The target, a nuclear transport factor 2 family protein from Microbispora: MIRRHLASLLAVAVCTQMLASCTRTEPPTSPEAGQAERRGQALVAVVQCFVDHNVLARSEAESHSWFKNGKVQQTAALVDWASSHAETNFSGKTLQVWEDEATAGWPGWRCPL

The starting design, an 88-residue minibinder: SREARKLKRKLFLAIALTSYEEAAELMGLIFSELTKKLEKMPNISDEVVRKAVEIARKIGAARSKEDLYRIANEIAELYREALREAAQ

In silico complex, binder last:
């Protein structure tokens, strides 16, 4: 019966613990953290590049909460959008390929459009 | 597996792109969705279930983004293990 209640038990425990986790955070120090930050910054630059060059229509970008005042915002909404569009083609490459290439060249990568 | 790599990427981006508080909340939501998938998978071992319970406790005990990155690795490994068991 534990298996039938797994999601319920985990949802309750996570919610309770998330409330208790409102404490000051430490700066990132691991190689994996640095790599993830590089990938995050590269993704933002790629999506900004798409909007700036009309690869992603500005009106479509403006419909999203992660795009404000002409700039891509670092939010959970951007993460969800990028995850759901990983295989979407933008100017001949998928978003995943764009992200991988920008990460590999970060911080030196520049929008090639 | 491909699914486990996609999950790890999503978790790592969530941590990198948001504040600690937002990242912890998002990890909890993503992990909650994963556990719903695990409950529907046939032949999931008691070991996978115990690891899932332990991961939930770790999410609640996290104090830093470094904690969250370590937990994200554990979540991806759990999913890979669960997928491997379901394929047997």
């Amino acid at each position: 019966m534990i298996r039938r209640h797994l999601a319920s038990l985990l949802a309750v425990a996570v919610c309770t613990q998330m409330l208790a986790s409102c404490t000051r955070t430490e700066p990132p120090t691991s190689p994996e953290a640095g790599q993830a930050e590089r990938r995050g910054q590269a993704l933002v630059a790629v999506v900004q590049c798409f909007v700036d060059h009309n690869v992603l229509a500005r009106s479509e970008a403006e419909s999203h909460s992660w795009f404000k005042n002409g700039k891509v915002q670092q939010t959970a909404a951007l993460v969800d959008w990028a995850s759901s569009h990983a295989e979407t083609n933008f100017s001949g490459k998928t978003l995943q390929v764009w992200e991988d290439e920008a990460t590999a060249g970060w911080p030196g990568w520049r929008c090639p459009l | 597996s491909r699914e486990a790599r996609k999950l790890k990427r999503k978790l790592f981006l969530a941590i990198a792109l948001t504040s600690y508080e937002e990242a912890a909340e998002l990890m909890g939501l993503i992990f909650s969705e994963l556990t719903k998938k695990l409950e529907k998978m046939p032949n999931i071992s008691d070991e996978v279930v115990r690891k899932a319970v332990e991961i939930a406790r770790k999410i609640g005990a996290a104090r830093s983004k470094e904690d969250l990155y370590r937990i994200a690795n554990e979540i991806a490994e759990l999913y890979r293990e669960a997928l491997r068991e379901a394929a047997q």

The binder's first helix lies across target Ala36, Arg39, Val79 and Asp80. Its second and third helices meet target Leu6 and Leu10, and its fourth sits by target Pro28 and Ala33. All structures and outcomes here are computed, with no experiment behind them. Each mutant is built on, and compared with, the best design so far, the incumbent.

What do A16L and E39Y do?

Result: Predicted affinity decreases sharply. Binder Ala16 fits against target Ala36 and Glu37, while binder Glu39 hydrogen-bonds to the backbone of target Leu6 and Ala7. The mutant cannot be placed reliably, perhaps because one or both larger side chains lack room.

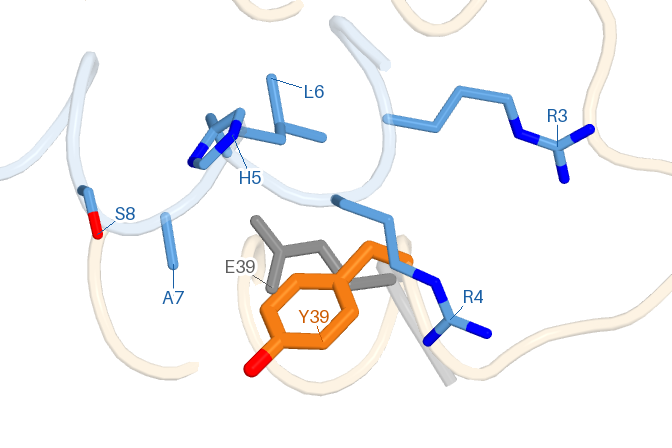
E39Y overlaid on the earlier pose near target Leu6 and Ala7, with the old side chain gray, the new one orange and target residues blue. Throughout, dashed lines are the polar contacts of just the one model drawn; some don't hold up in repeat predictions, and the text doesn't count them.

How about S64Y with Y69K?

Result: The mutant underperforms badly in silico, and its placement is uncertain. Binder Ser64 has no lasting contact, but Tyr69 covers target Ala33 and Ala36, a nonpolar patch that probably suits a ring better than lysine.

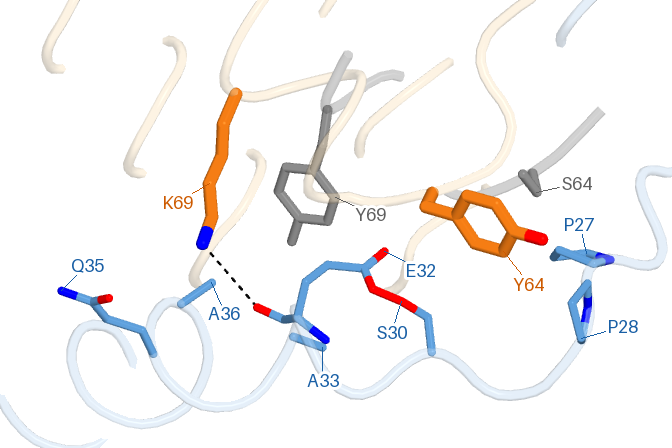
Y69K and S64Y, with target Pro27, Glu32, Ala33 and Ala36.

What follows from V49I and E66R?

Result: Predicted binding is greatly reduced, with no dependable binding mode. In the incumbent, Val49 touches target Leu6, and Glu66 hydrogen-bonds to the backbone of target Thr29. Either the extra bulk or the charge reversal could be responsible.

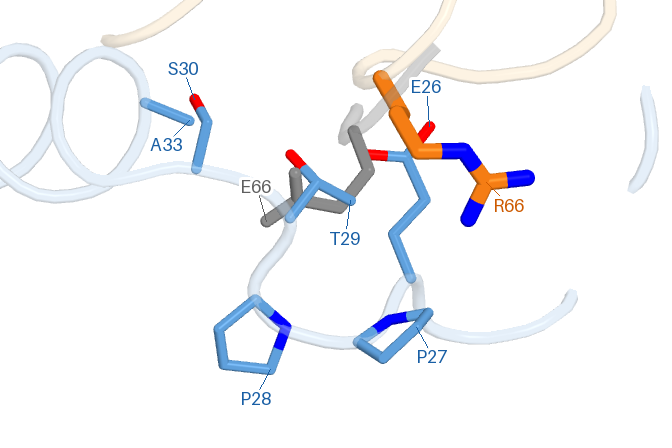
E66R beside target Pro28, Thr29 and Ser30.

And A14Y with M27K?

Result: Predicted affinity increases greatly, and both mutations carry forward. Binder Ala14 only grazes target Val79, whereas tyrosine reaches target Ala76, Val79 and Asp80 and hydrogen-bonds to the last. The binder shifts, and its Arg9 gains a salt bridge to target Asp100. Binder position 27 has no stable contact before or after, so the tyrosine is the likelier cause, though it is not tested alone.

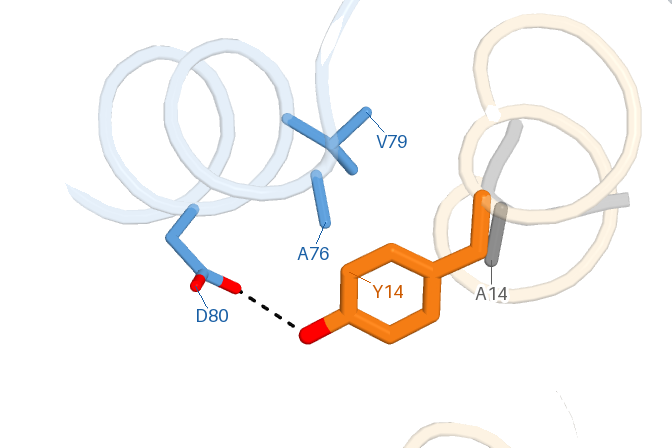
A14Y with target Ala76, Val79 and Asp80.

How do A16G and F31Y fare?

Result: The predicted effect is strongly negative. Binder Gly16 trades packing against target Ala36 and Glu37 for a backbone hydrogen bond to target Gln74. Binder Tyr31 bonds to the backbone of target Ala7 and keeps target Leu10, but loses Ala11 and Val14. The new bonds apparently do not repay the lost packing.

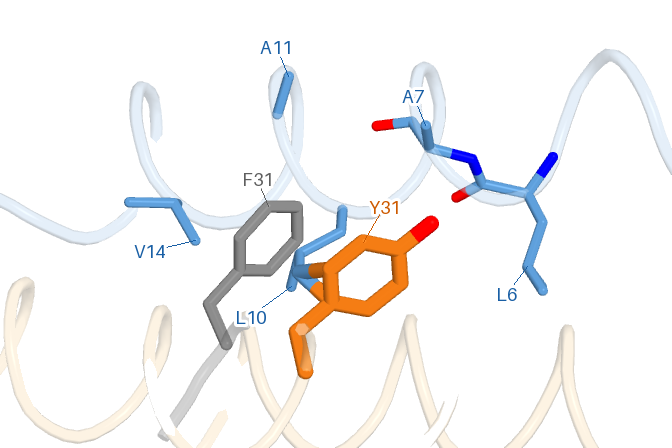
F31Y among target Ala7, Leu10, Ala11 and Val14.

What happens with L13I, L17M and E39K?

Result: The trio is expected to hurt considerably. Binder Leu13 rests on target Arg39 and Val79, binder Leu17 on target Gly40, Gln74 and Val79, and binder Glu39 on target Ile2. No trustworthy complex emerges, possibly because the leucine sites need a particular shape as well as hydrophobicity.

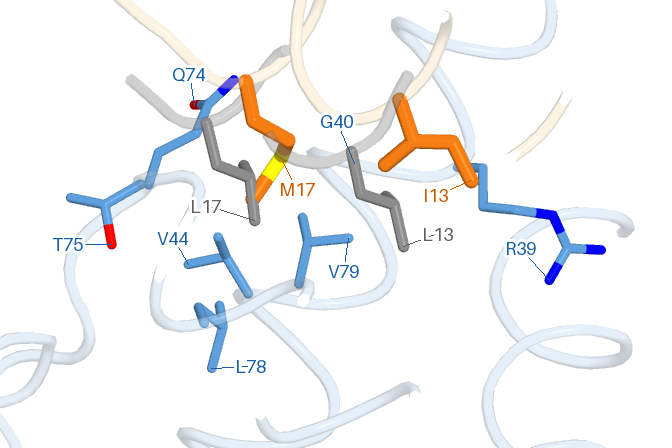
L17M and L13I near target Arg39, Gly40, Gln74 and Val79.

Where do K8G, E39L and Y69I lead?

Result: Predicted binding is much reduced. Binder Gly8 loses the salt bridge to target Glu32, and binder Ile69 cannot hydrogen-bond to target Glu37 as tyrosine does. The binder's Leu39 finds target Leu6, but the pose moves and its Phe12 leaves target Glu32 and Ala36.

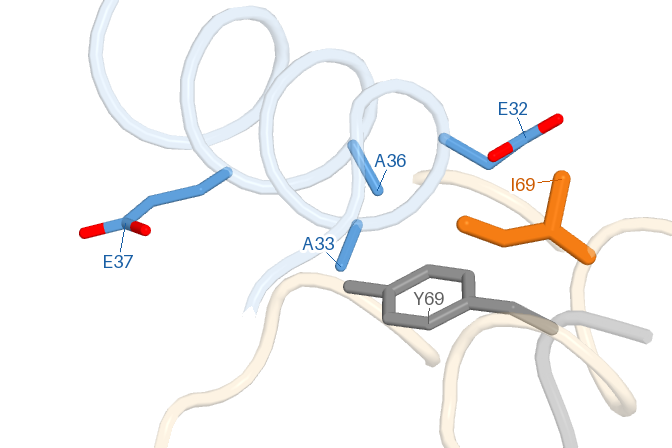
Y69I with target Glu32, Ala33, Ala36 and Glu37.

What about L13E and E66M?

Result: Predicted affinity decreases steeply, and no convincing pose appears. Methionine forfeits binder Glu66's hydrogen bond to target Ser30. Binder Glu13 puts a charge where leucine meets target Val79, which is plausibly costly even with target Arg39 nearby.

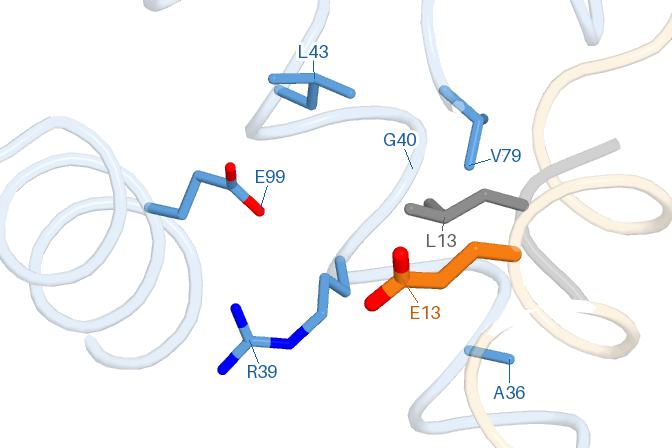
L13E near target Arg39, Leu43 and Val79.

How do R57L, G60I and E66I compare?

Result: Predicted binding is essentially unchanged, so the incumbent stays. Binder Leu57 gives up most of arginine's contact with target Ala13 and Gln17, while binder Ile60 settles against target Val14 and Gln17. Binder Ile66 swaps the bond to target Ser30 for contact with Thr29. Gains and losses may cancel.

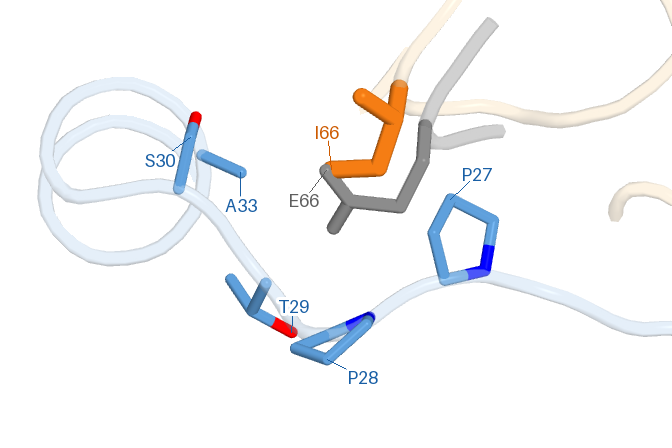
E66I beside target Thr29 and Ser30.

What comes of F12I, L17P and M41L?

Result: This mutant underperforms by a wide margin in silico. Binder Ile12 loses target Glu32, and binder Pro17 retains only target Gln74; proline may also distort the first helix. A backbone hydrogen bond from binder Leu41 to target Arg3 does not compensate.

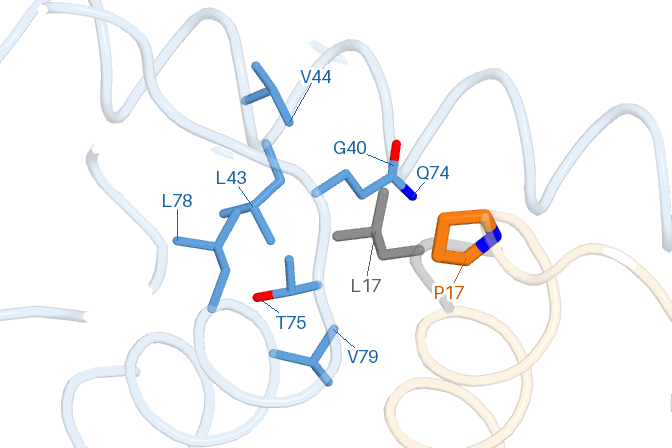
L17P near target Gly40, Gln74 and Val79.

What do A23S, F31L and N43S do?

Result: The mutant outperforms the incumbent in silico and replaces it. Binder Leu31 preserves the nonpolar contacts with target Leu10, Ala11 and Val14, and binder Ile59 now meets Val14 too. The binder's Ser23 has no regular partner, and its Ser43 just brushes target Arg3. These contacts do not clearly explain the gain.

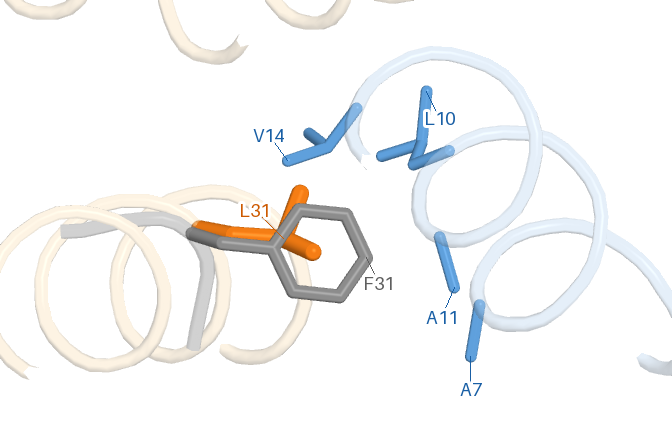
F31L among target Leu10, Ala11 and Val14.

How about Y14L with I44P?

Result: The pair is expected to hurt substantially. Binder Leu14 still touches target Ala76 and Val79 but has no hydroxyl for Asp80, suggesting that hydrophobic contact alone is insufficient here. Binder Pro44 loses faint contacts with target Arg3 and Leu6 and may share the blame.

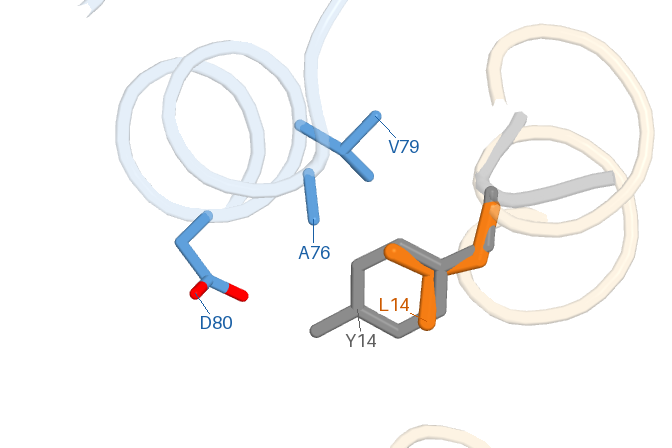
Y14L with target Ala76, Val79 and Asp80.

And L31E with Y69Q?

Result: Predicted binding is severely reduced, leaving no reliable pose. Binder Glu31 brings charge to the target's greasy Leu10 and Val14, while Y69Q removes the ring lying over target Ala33 and Ala36. Both look like poor matches for nonpolar surface.

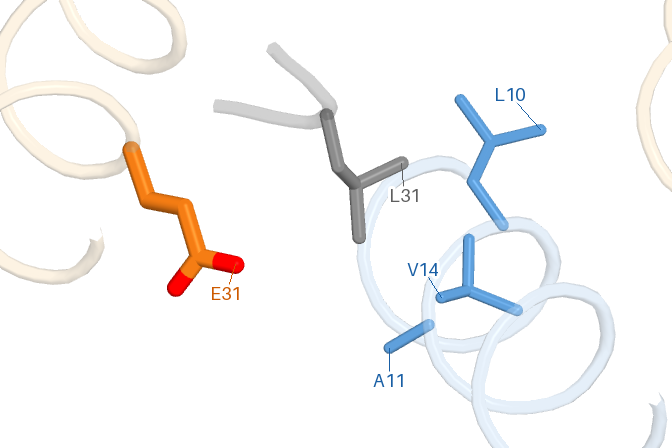
L31E overlaid on the earlier pose, with target Leu10, Ala11 and Val14.

What happens with Y14A and S43N?

Result: Predicted affinity decreases markedly. Binder Ala14 keeps only target Val79, and binder Arg9 loses target Gln96 and Glu99. Since binder position 43 hardly engages the target, the missing tyrosine is the more plausible cause.

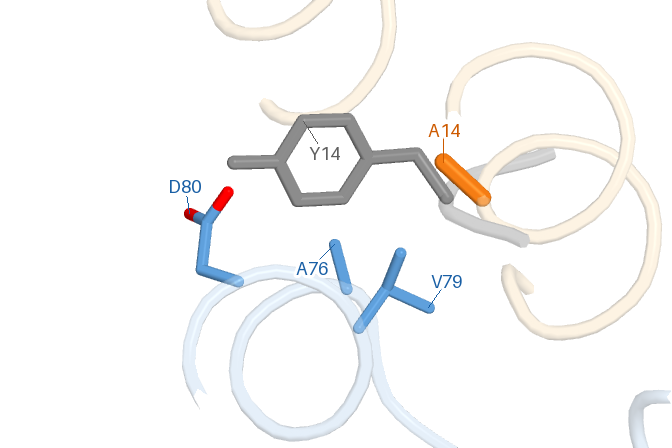
Y14A with target Ala76, Val79 and Asp80.

How do K8E, G60P and Y69M fare?

Result: The predicted effect is large and negative. K8E removes the salt bridge to target Glu32, and Y69M the hydrogen bond to target Glu37. Binder Pro60 gains packing against target Val14, Gln17 and Met18, but may strain its own helix.

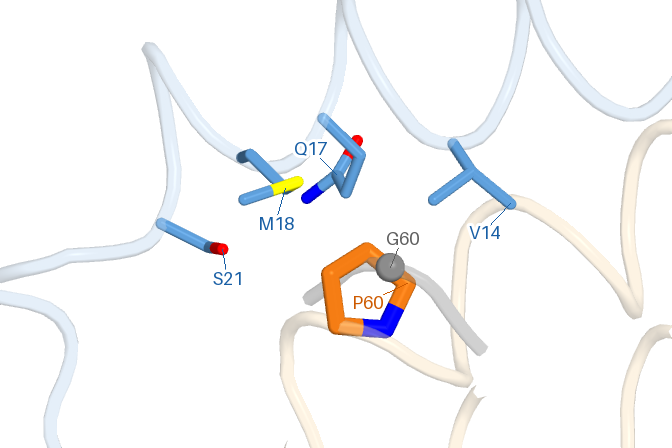
G60P near target Val14, Gln17 and Met18.

What follows from T18I and Y20W?

Result: Predicted binding is improved, making this the incumbent. Binder Thr18 has no persistent contact, whereas isoleucine reaches from its loop to target Ala76, a natural nonpolar pairing. Binder Trp20 finds no consistent partner, though an indirect contribution is possible.

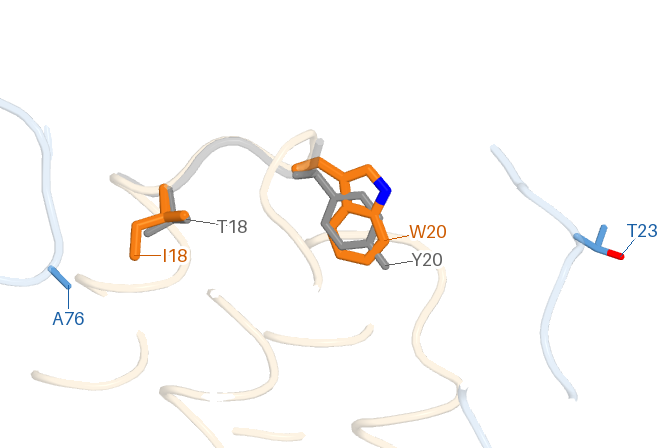
T18I and Y20W with target Thr23 and Ala76.

Where do V49E and E66M lead?

Result: The predicted effect is about neutral, and neither mutation is kept. Binder Glu49 leaves target Ile2 and skims Leu6 and Leu9. Binder Met66 lies against target Ser30 and Ala33 without the old hydrogen bond. That tolerance points to L13E as the problem in the earlier L13E and E66M mutant.

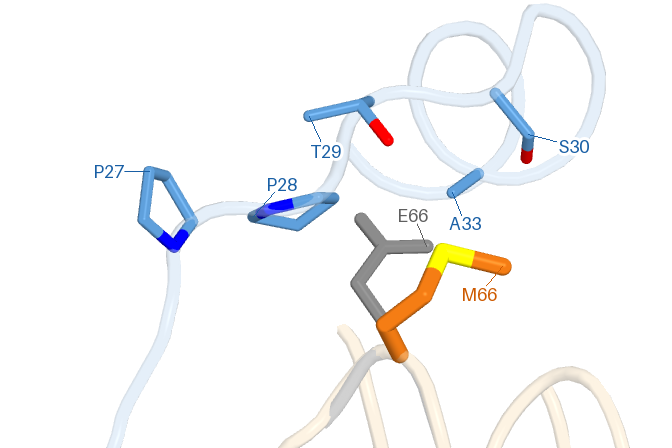
E66M beside target Pro27, Ser30 and Ala33.

What about F12L and L31P?

Result: In silico, the mutant underperforms heavily and has no credible placement. Binder Phe12 covers target Glu32 and Ala36, and binder Leu31 covers target Leu10 and Val14. Losing the ring, disrupting the second helix with proline, or both could explain it.

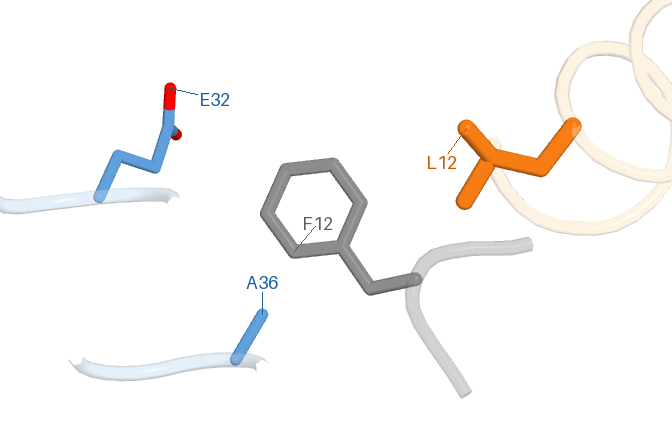
F12L overlaid on the earlier pose, with target Glu32 and Ala36.

The best design overall carries A14Y, T18I, Y20W, A23S, M27K, F31L and N43S. Its interface is modelled with confidence, and it far outperforms the start in silico.

Its sequence: SREARKLKRKLFLYIALISWEESAELKGLILSELTKKLEKMPSISDEVVRKAVEIARKIGAARSKEDLYRIANEIAELYREALREAAQ

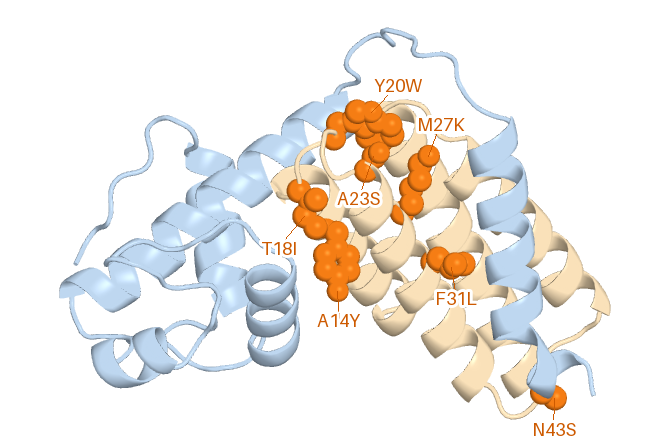
The final complex, with the target pale blue, the binder pale orange and side chains that differ from the start as orange spheres.

The predictions favor a closely fitted first binder helix. Its Tyr14 offers a ring to target Ala76 and Val79 and a hydroxyl to target Asp80. Around it, the binder does best with hydrophobic Phe12, Leu13 and Leu17, a small Ala16, and Ile18 in the following loop. Basic binder residues Lys8, Arg9 and Lys10 complement the target's acidic Glu32, Glu99, Asp100 and Asp80.

Elsewhere, they favor a nonpolar side chain such as leucine at binder position 31, facing target Leu10 and Val14, and tyrosine at 69, covering target Ala33 and Ala36 while bonding to Glu37. Binder position 66 accepts acidic or nonpolar residues. Because the mutations come in groups, the warnings are inferences: avoid charge at binder positions 13 and 31, proline within helices, and the loss of Lys8 or either interface tyrosine.